Sequential mutation of an antibody Fv at the D38 loop of RsfS

An aspartate in a loop of the target anchored one side of this interface: in the starting design, two arginines of the antibody heavy chain formed salt bridges with it. The target was ribosomal silencing factor RsfS from Chloroflexota, a member of a protein family that keeps ribosomal subunits from joining. The binder was an antibody Fv, made of a heavy-chain domain (VH) and a light-chain domain (VL). Structures and effects on binding alike were computed from models of the interface; nothing was measured at the bench.

Target sequence, RsfS: MNFKGSIISIETARSVIDVASEGQASDIVLIDVSNVSDYCDHLIIMTADNNRQIDNLAKKIKEIMWVRGAPIRHIEGEPESGWVLLDQGNLVTHIFSEEKRSMYDLDELWNTGVALVRIQ

Starting design, VH and VL: VH: QVKLVQSGAEVKKPGASVKVSCKASGYTITSGRIAWVRQAPGQGLEWIGEIRPKHDVTNYAQKFQGRATMTADTSTSTVYMELSSLRSEDTAVYYCARLSYPGFALAVWGQGTTVTVSS VL: DIQMTQSPSSLSASVGDRVTITCQASQDIKFKLNWYQQKPGKAPKLLIYYTDNLESGVPSRFSGSGSGTDYTFTISSLQPEDIATYYCQQSRSLPYTFGGGTKVEIK

Co-folded model of the target and the binder:
Amino acid sequence: MNFKGSIISIETARSVIDVASEGQASDIVLIDVSNVSDYCDHLIIMTADNNRQIDNLAKKIKEIMWVRGAPIRHIEGEPESGWVLLDQGNLVTHIFSEEKRSMYDLDELWNTGVALVRIQ
Amino acid sequence: QVKLVQSGAEVKKPGASVKVSCKASGYTITSGRIAWVRQAPGQGLEWIGEIRPKHDVTNYAQKFQGRATMTADTSTSTVYMELSSLRSEDTAVYYCARLSYPGFALAVWGQGTTVTVSS
Amino acid sequence: DIQMTQSPSSLSASVGDRVTITCQASQDIKFKLNWYQQKPGKAPKLLIYYTDNLESGVPSRFSGSGSGTDYTFTISSLQPEDIATYYCQQSRSLPYTFGGGTKVEIK
């Protein structure tokens, strides 16, 4: 997909949150990082219980984003590693196992961002 | 597909300056950072600095502060690194590379530009 | 600046051998450690980022591990095409410094 200049709306970003919540991801956050990041405007970070759930979440998010006209540009990582990144340009979504989320501590990395959504 | 293509080899005298270009394709250069790394003959990799085109910010390793200048031209998708007051020790292959999020690893490299400084 | 001490500087091993390269950072780099392969006359190629994540298309015989200041790169079964120089790099704090490199040869 060579979609250039697409801006993912906040409403479209919130639909990722809805998919994550329905898929029983935990500790879901949406962060505005537009003032501090070179790579995106918004980050979504969530925790999955196991590798199968990571895979399912990634597939569901990919499906809904394609339907909404905001296809995933790039997928990084593998569900078996405990970390998958979905890159949509101005929106980036991280799906972690609990272990990998604690290890990489991206919440601390972006603590100067503005949290817009937090779900247990 | 992200690609970085650099300008051709340069031969310079001591005291001169060199400006190496790095043209990006397959992405918008305001998305991410471009680093410059050099490698002298038979030696390891040496970080020079980075440019953050979105924020118009540069950062140089202390060794190169005052001699290196990085700029970006978003209209041509090109980043430049200029090194002034060249010495024979600056003879090296100069690479540009794109830093990837989230590890800030150098995932995409240019082909390298050989700069030879000789009297 | 964070100094990266990479060892050994060179090694020679047989096809099928397990090869281990280490990097020690002068301070905690919080898993922000990357590994590169460089063949003569070529640009470096990213193999592993963030300690243990394989870049797409990198064979599974390559792996990374570590924490804090001590990191390890492993080739589980050395192949002829793995002849190269390997570099670690920290991306915790600018400047993102490299280790001195490890030249790997087949004996």

Residues are numbered sequentially along each chain, not by an antibody scheme. The aspartate is target D38, held by VH R33 and VH R52. Next to it, VH Y101 and VH P102 lay against a patch formed by target Y39, L43, W83, L85 and H94. The light chain covered target K100, M103 and Y104 on a helix, and reached E76. In each trial, mutations were made to the incumbent, the best design up to that point.

1. Trial 1 combined VH K54L, in CDR-H2, with VH P102K, in CDR-H3. K54 hydrogen-bonded to the backbone of target S37 and formed a salt bridge with target D41, while P102 packed against target W83, L85 and H94. The two mutations together were predicted to compromise affinity for the target severely, and the incumbent was kept. Neither new side chain could be placed reliably, so there were no new contacts to read. A plausible reason is that leucine cannot replace the polar and charged contacts of lysine, while lysine brings charge to a largely nonpolar patch; the trial does not separate the two.

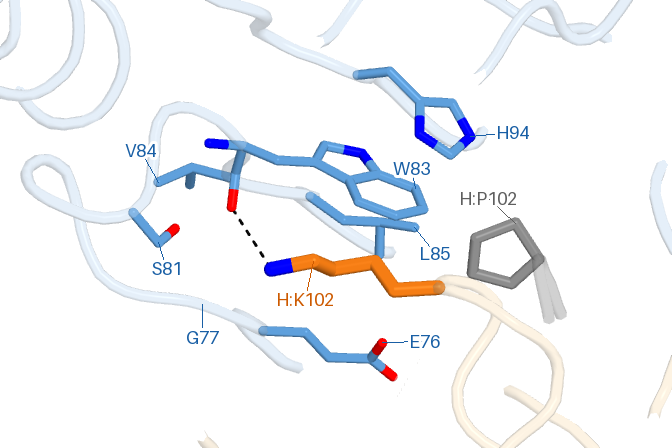
VH P102K in close-up, with the old side chain in gray, the new one in orange and target residues, including W83, L85 and H94, in blue. The close-ups each come from a single predicted structure, whose polar contacts are dashed; the discussion ignores those that don't recur across predictions.

2. Trial 2 made a single mutation, VH G32W, in CDR-H1. G32 has no side chain, and it met the target through a hydrogen bond between its own backbone and that of target D38. Our calculations indicated that G32W strongly disfavored complex formation with the target, and the incumbent stood. The model gave no dependable position for the tryptophan. Its bulk, introduced where glycine had let the two backbones meet, is the likely problem.

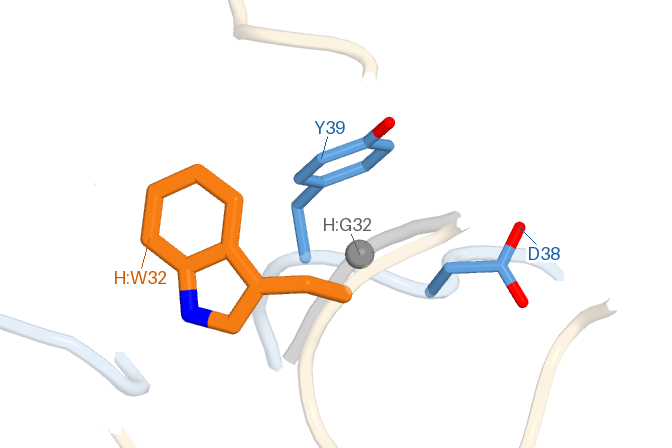
VH G32W, laid onto the earlier design's pose, near target D38 and Y39.

3. Trial 3 paired VH G32D with VH S100R, in CDR-H3. G32 again supplied the backbone hydrogen bond to target D38, and S100 made only slight contact with target Y39. The computed verdict on the pair was greatly reduced binding, so the incumbent did not change. Neither new residue settled into a trustworthy pose. At position 32, an aspartate would put a negative charge close to the negative D38, which may have contributed, but the share of S100R is unknown.

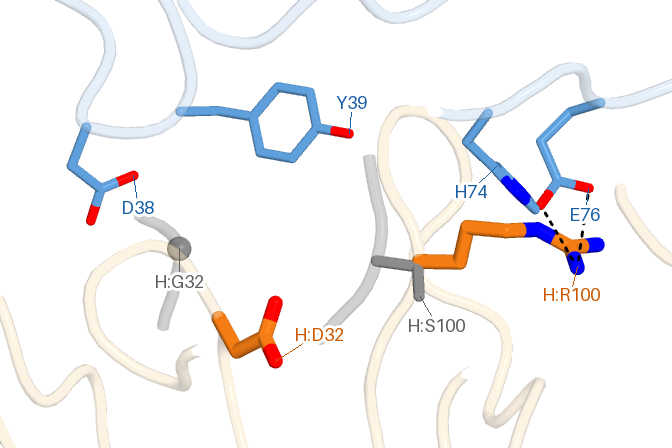
VH G32D and VH S100R near target D38, Y39, H74 and E76.

4. Trial 4 tested VH S100I alone. The serine, in CDR-H3, grazed target Y39 and did little else at the interface. For S100I, the model expected binding to fall sharply, and the incumbent was retained. The isoleucine had no reliable placement, so the contacts do not explain the size of the loss. The new side chain is larger and nonpolar, and a lack of room for it is one possibility.

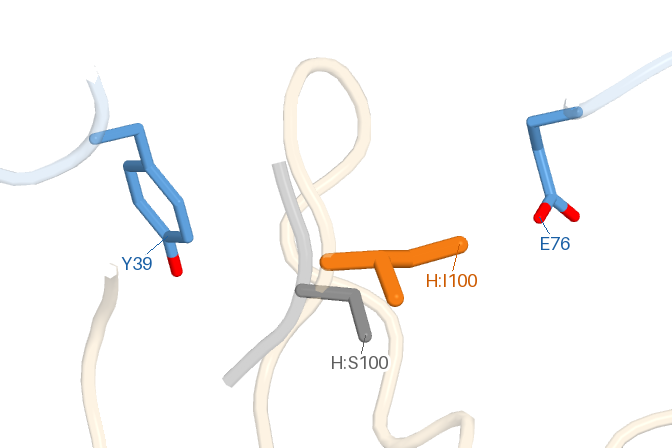
VH S100I near target Y39 and E76.

5. Trial 5 joined VH G32L to VL D52S, in CDR-L2. G32 held its backbone hydrogen bond to target D38; D52 formed a salt bridge with target K100 and a hydrogen bond with target Y104. It would seem from the predictions that this pair leaves affinity for the target far lower, and the incumbent was not replaced. No confident arrangement emerged for either leucine or serine. Leucine again adds a side chain where glycine had none, and serine lacks the charge to pair with K100; either change, or both, could underlie the result.

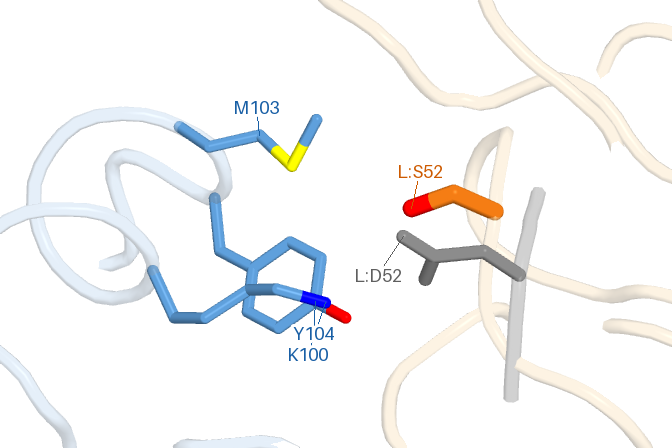
VL D52S near target K100, M103 and Y104.

6. Trial 6 changed two CDR-L2 residues, VL Y50L and VL D52W. Y50 packed against target Y104 and hydrogen-bonded to its backbone, while D52 held the salt bridge with target K100 and the hydrogen bond with Y104. The predicted change in binding for the pair was an increase, and the double mutant became the incumbent. L50 still packed against Y104. W52 gave up the salt bridge but packed on K100 and M103 and kept a hydrogen bond to Y104. The broad aromatic surface of tryptophan probably suits this stretch of helix, though the gain belongs to the pair. Elsewhere, VL K32 gained a hydrogen bond to the backbone of Y104.

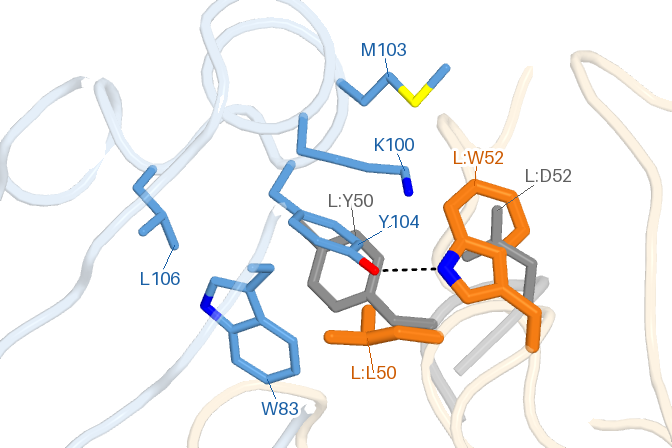
VL Y50L and VL D52W near target W83, K100, M103, Y104 and L106.

7. Trial 7 made one mutation, VH H55F, in CDR-H2. In the incumbent, H55 packed against target N35 and V36 and hydrogen-bonded to the backbone of target S37. The H55F mutation was predicted to boost affinity for the target, and it was carried forward. F55 lost the hydrogen bond but packed across N35, V36, S37 and D38. The larger nonpolar ring likely covers more of the loop than histidine did. The salt bridge between VH K54 and target D41 disappeared in the same model, so that contact was not needed for the predicted gain.

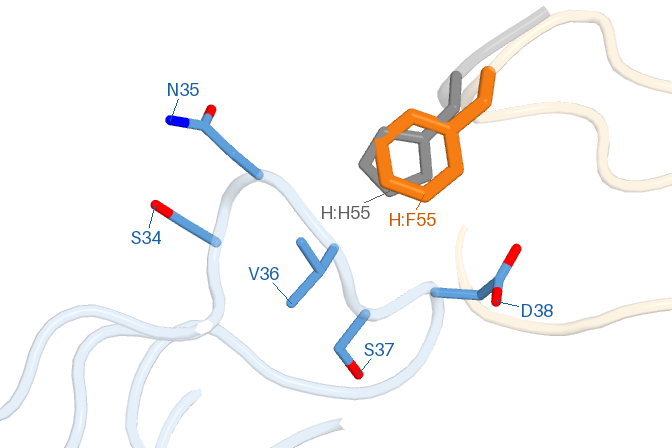
VH H55F near target S34, N35, V36, S37 and D38.

8. Trial 8 combined VH Y27Q, in CDR-H1, with VL L50F, in CDR-L2. Y27 had no steady contact with the target; L50 packed against target Y104. Our calculations indicated that the pair favored complex formation with the target, and it became the incumbent. Q27 still made no steady contact, whereas F50 packed against both M103 and Y104. A wider aromatic side chain at position 50 offers a simple explanation, but Y27Q was not tested separately. VH Y101 also gained packing and a hydrogen bond with target W110, and VH F104 gained packing on target L109. The salt bridge from VH R33 to D38 was lost.

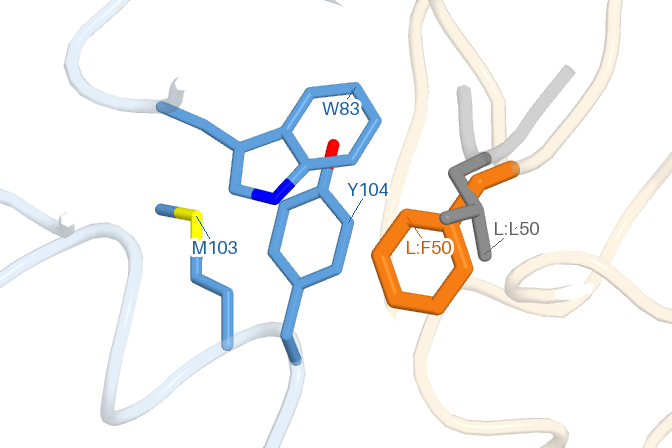
VL L50F near target W83, M103 and Y104.

9. Trial 9 returned to VH S100I, now in the new incumbent. The serine still only brushed target Y39. The computed verdict on S100I was reduced binding, a plain loss, and the mutation was not kept. This time the isoleucine was placed, with contact as slight as before. Around it, VH R52 lost packing on D38, VH P102 on H94 and VH F104 on L109, although R33 regained its salt bridge with D38. The bulkier side chain may have disturbed its neighbors while gaining nothing itself.

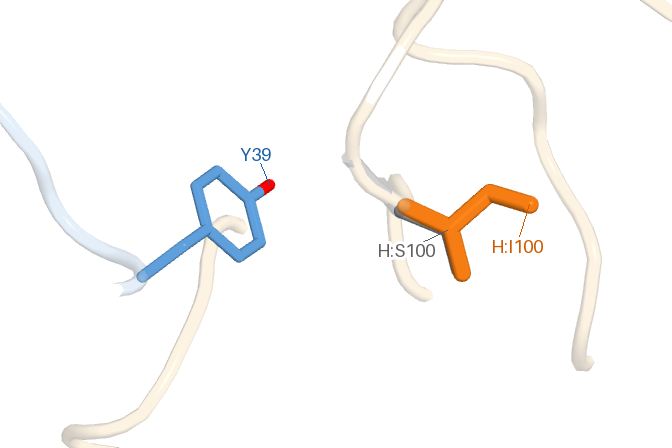
VH S100I near target Y39.

10. Trial 10 paired VH S100A with VH Y101D, both in CDR-H3. S100 touched Y39 lightly, but Y101 packed against target Y39, L43, L85, H94 and W110 and hydrogen-bonded to H94 and W110. For this pair, the model expected binding to fall steeply, and the incumbent remained. Neither replacement had a confident pose. Aspartate is small and charged, a poor substitute for a large aromatic ring among these residues, so Y101D is the likelier cause, though the pair was not split.

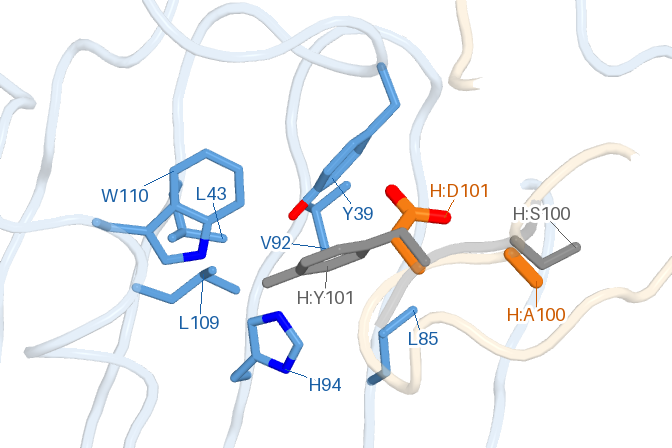
VH S100A and VH Y101D near target Y39, L43, L85, V92, H94, L109 and W110.

11. Trial 11 combined VH S100R with VL F50E. S100 had its slight contact with Y39, and F50 packed against target M103 and Y104. It would seem that the pair leaves predicted affinity for the target much lower, and it was set aside. R100 formed a salt bridge with target E76, yet this did not offset the loss. E50 kept only marginal contact with Y104, probably because a charged side chain is ill suited to the nonpolar surface of M103.

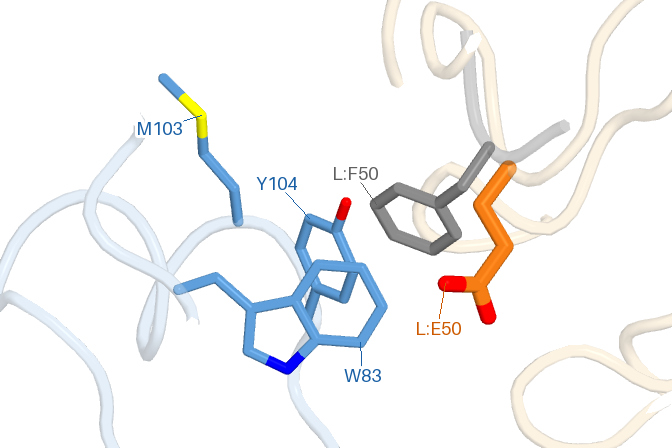
VL F50E near target W83, M103 and Y104.

12. Trial 12 tested VH R98M, in CDR-H3. R98 made only faint contact with target Y39. The predicted change in binding was essentially none, and the incumbent was kept. M98 had no steady contact with the target, and VH P102 lost its packing on H94. With so little contact at position 98 to begin with, there was little to lose.

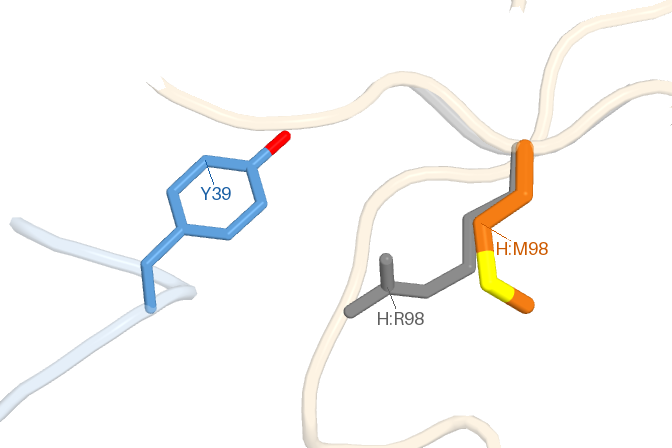
VH R98M near target Y39.

13. Trial 13 changed two light-chain aromatics, VL F31N, in CDR-L1, and VL F50M. F31 packed against target M103, and F50 against M103 and Y104. Together the mutations were predicted to compromise affinity for the target badly, leaving the incumbent in place. N31 scarcely reached M103, and M50 packed only on Y104. Both rings had contributed nonpolar contact with M103, and its loss is a reasonable explanation that cannot be divided between them.

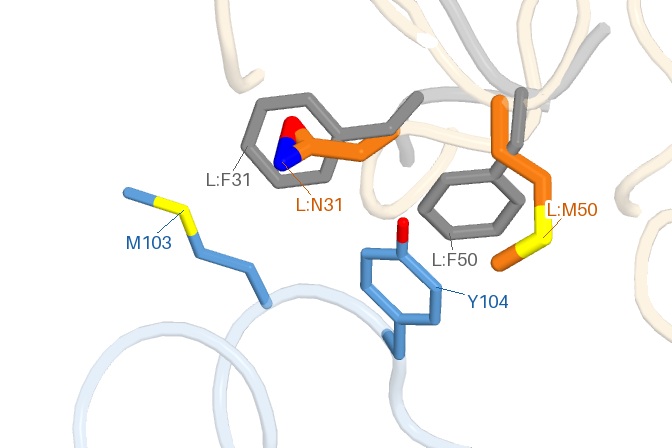
VL F31N and VL F50M near target M103 and Y104.

14. Trial 14 joined VH K54N to VL F50Y. K54 now hydrogen-bonded to the backbone of target S34 and S37, and F50 packed on M103 and Y104. Our calculations indicated that the pair strongly disfavored complex formation with the target, and the incumbent held. Neither side chain had a dependable pose. Asparagine is shorter than lysine and may not reach the same backbone, but the contacts do not settle which mutation did the harm.

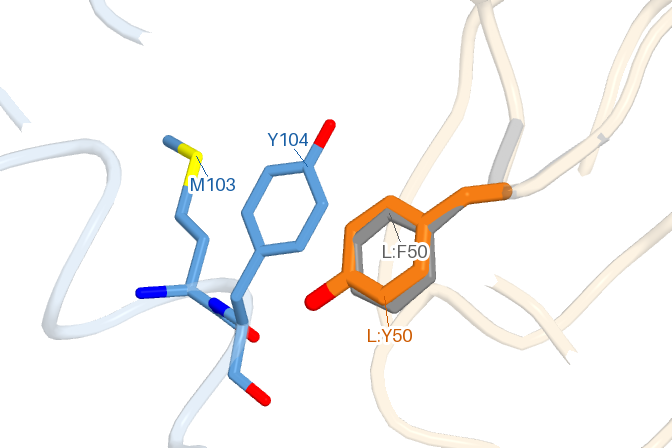
VL F50Y, laid onto the earlier design's pose, near target M103 and Y104.

The best design overall was the one adopted in trial 8. It carried VH Y27Q, VH H55F, VL Y50F and VL D52W relative to the start, and its predicted binding was far better than that of the starting design.

Final design, VH and VL: VH: QVKLVQSGAEVKKPGASVKVSCKASGQTITSGRIAWVRQAPGQGLEWIGEIRPKFDVTNYAQKFQGRATMTADTSTSTVYMELSSLRSEDTAVYYCARLSYPGFALAVWGQGTTVTVSS VL: DIQMTQSPSSLSASVGDRVTITCQASQDIKFKLNWYQQKPGKAPKLLIYFTWNLESGVPSRFSGSGSGTDYTFTISSLQPEDIATYYCQQSRSLPYTFGGGTKVEIK

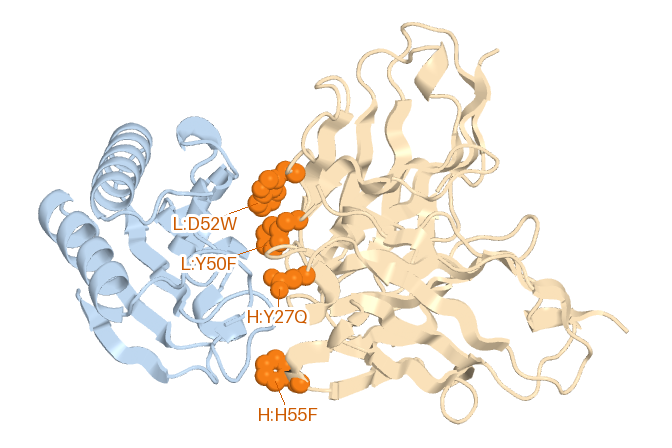
The whole final complex, with the target in pale blue, the binder in pale orange and the side chains that differ from the start as orange spheres.

For this target, the predictions favor a binder that covers the D38 loop from the heavy chain and the M103 and Y104 helix from the light chain. At the loop, VH R52 supplies positive charge to D38, and VH position 55 favors a nonpolar aromatic that spreads over N35 to D38. VH position 32 is best left as glycine: tryptophan alone, and aspartate or leucine in pairs, all came out far worse. Lysine at VH 54 is the safer choice, although both of its replacements were tested only in pairs.

In the central patch, VH Y101 combines aromatic packing with hydrogen bonds to H94 and W110, and VH P102 adds compact nonpolar contact. Charged replacements at both positions accompanied large predicted losses, again in pairs. VH S100 should stay small and polar: isoleucine alone was unfavorable in two backgrounds, and alanine and arginine appeared only in failed pairs.

On the light chain, the predictions favor phenylalanine at position 50 and tryptophan at position 52, with F31 retained beside M103. Glutamate, methionine and tyrosine at position 50 all accompanied losses from the final design, each with a second mutation. Positions with little target contact, such as VH 98, appear tolerant but offer little to gain. The main things to avoid are side chains added at glycine 32, charge placed against the nonpolar patches, and the loss of aromatic surface over M103.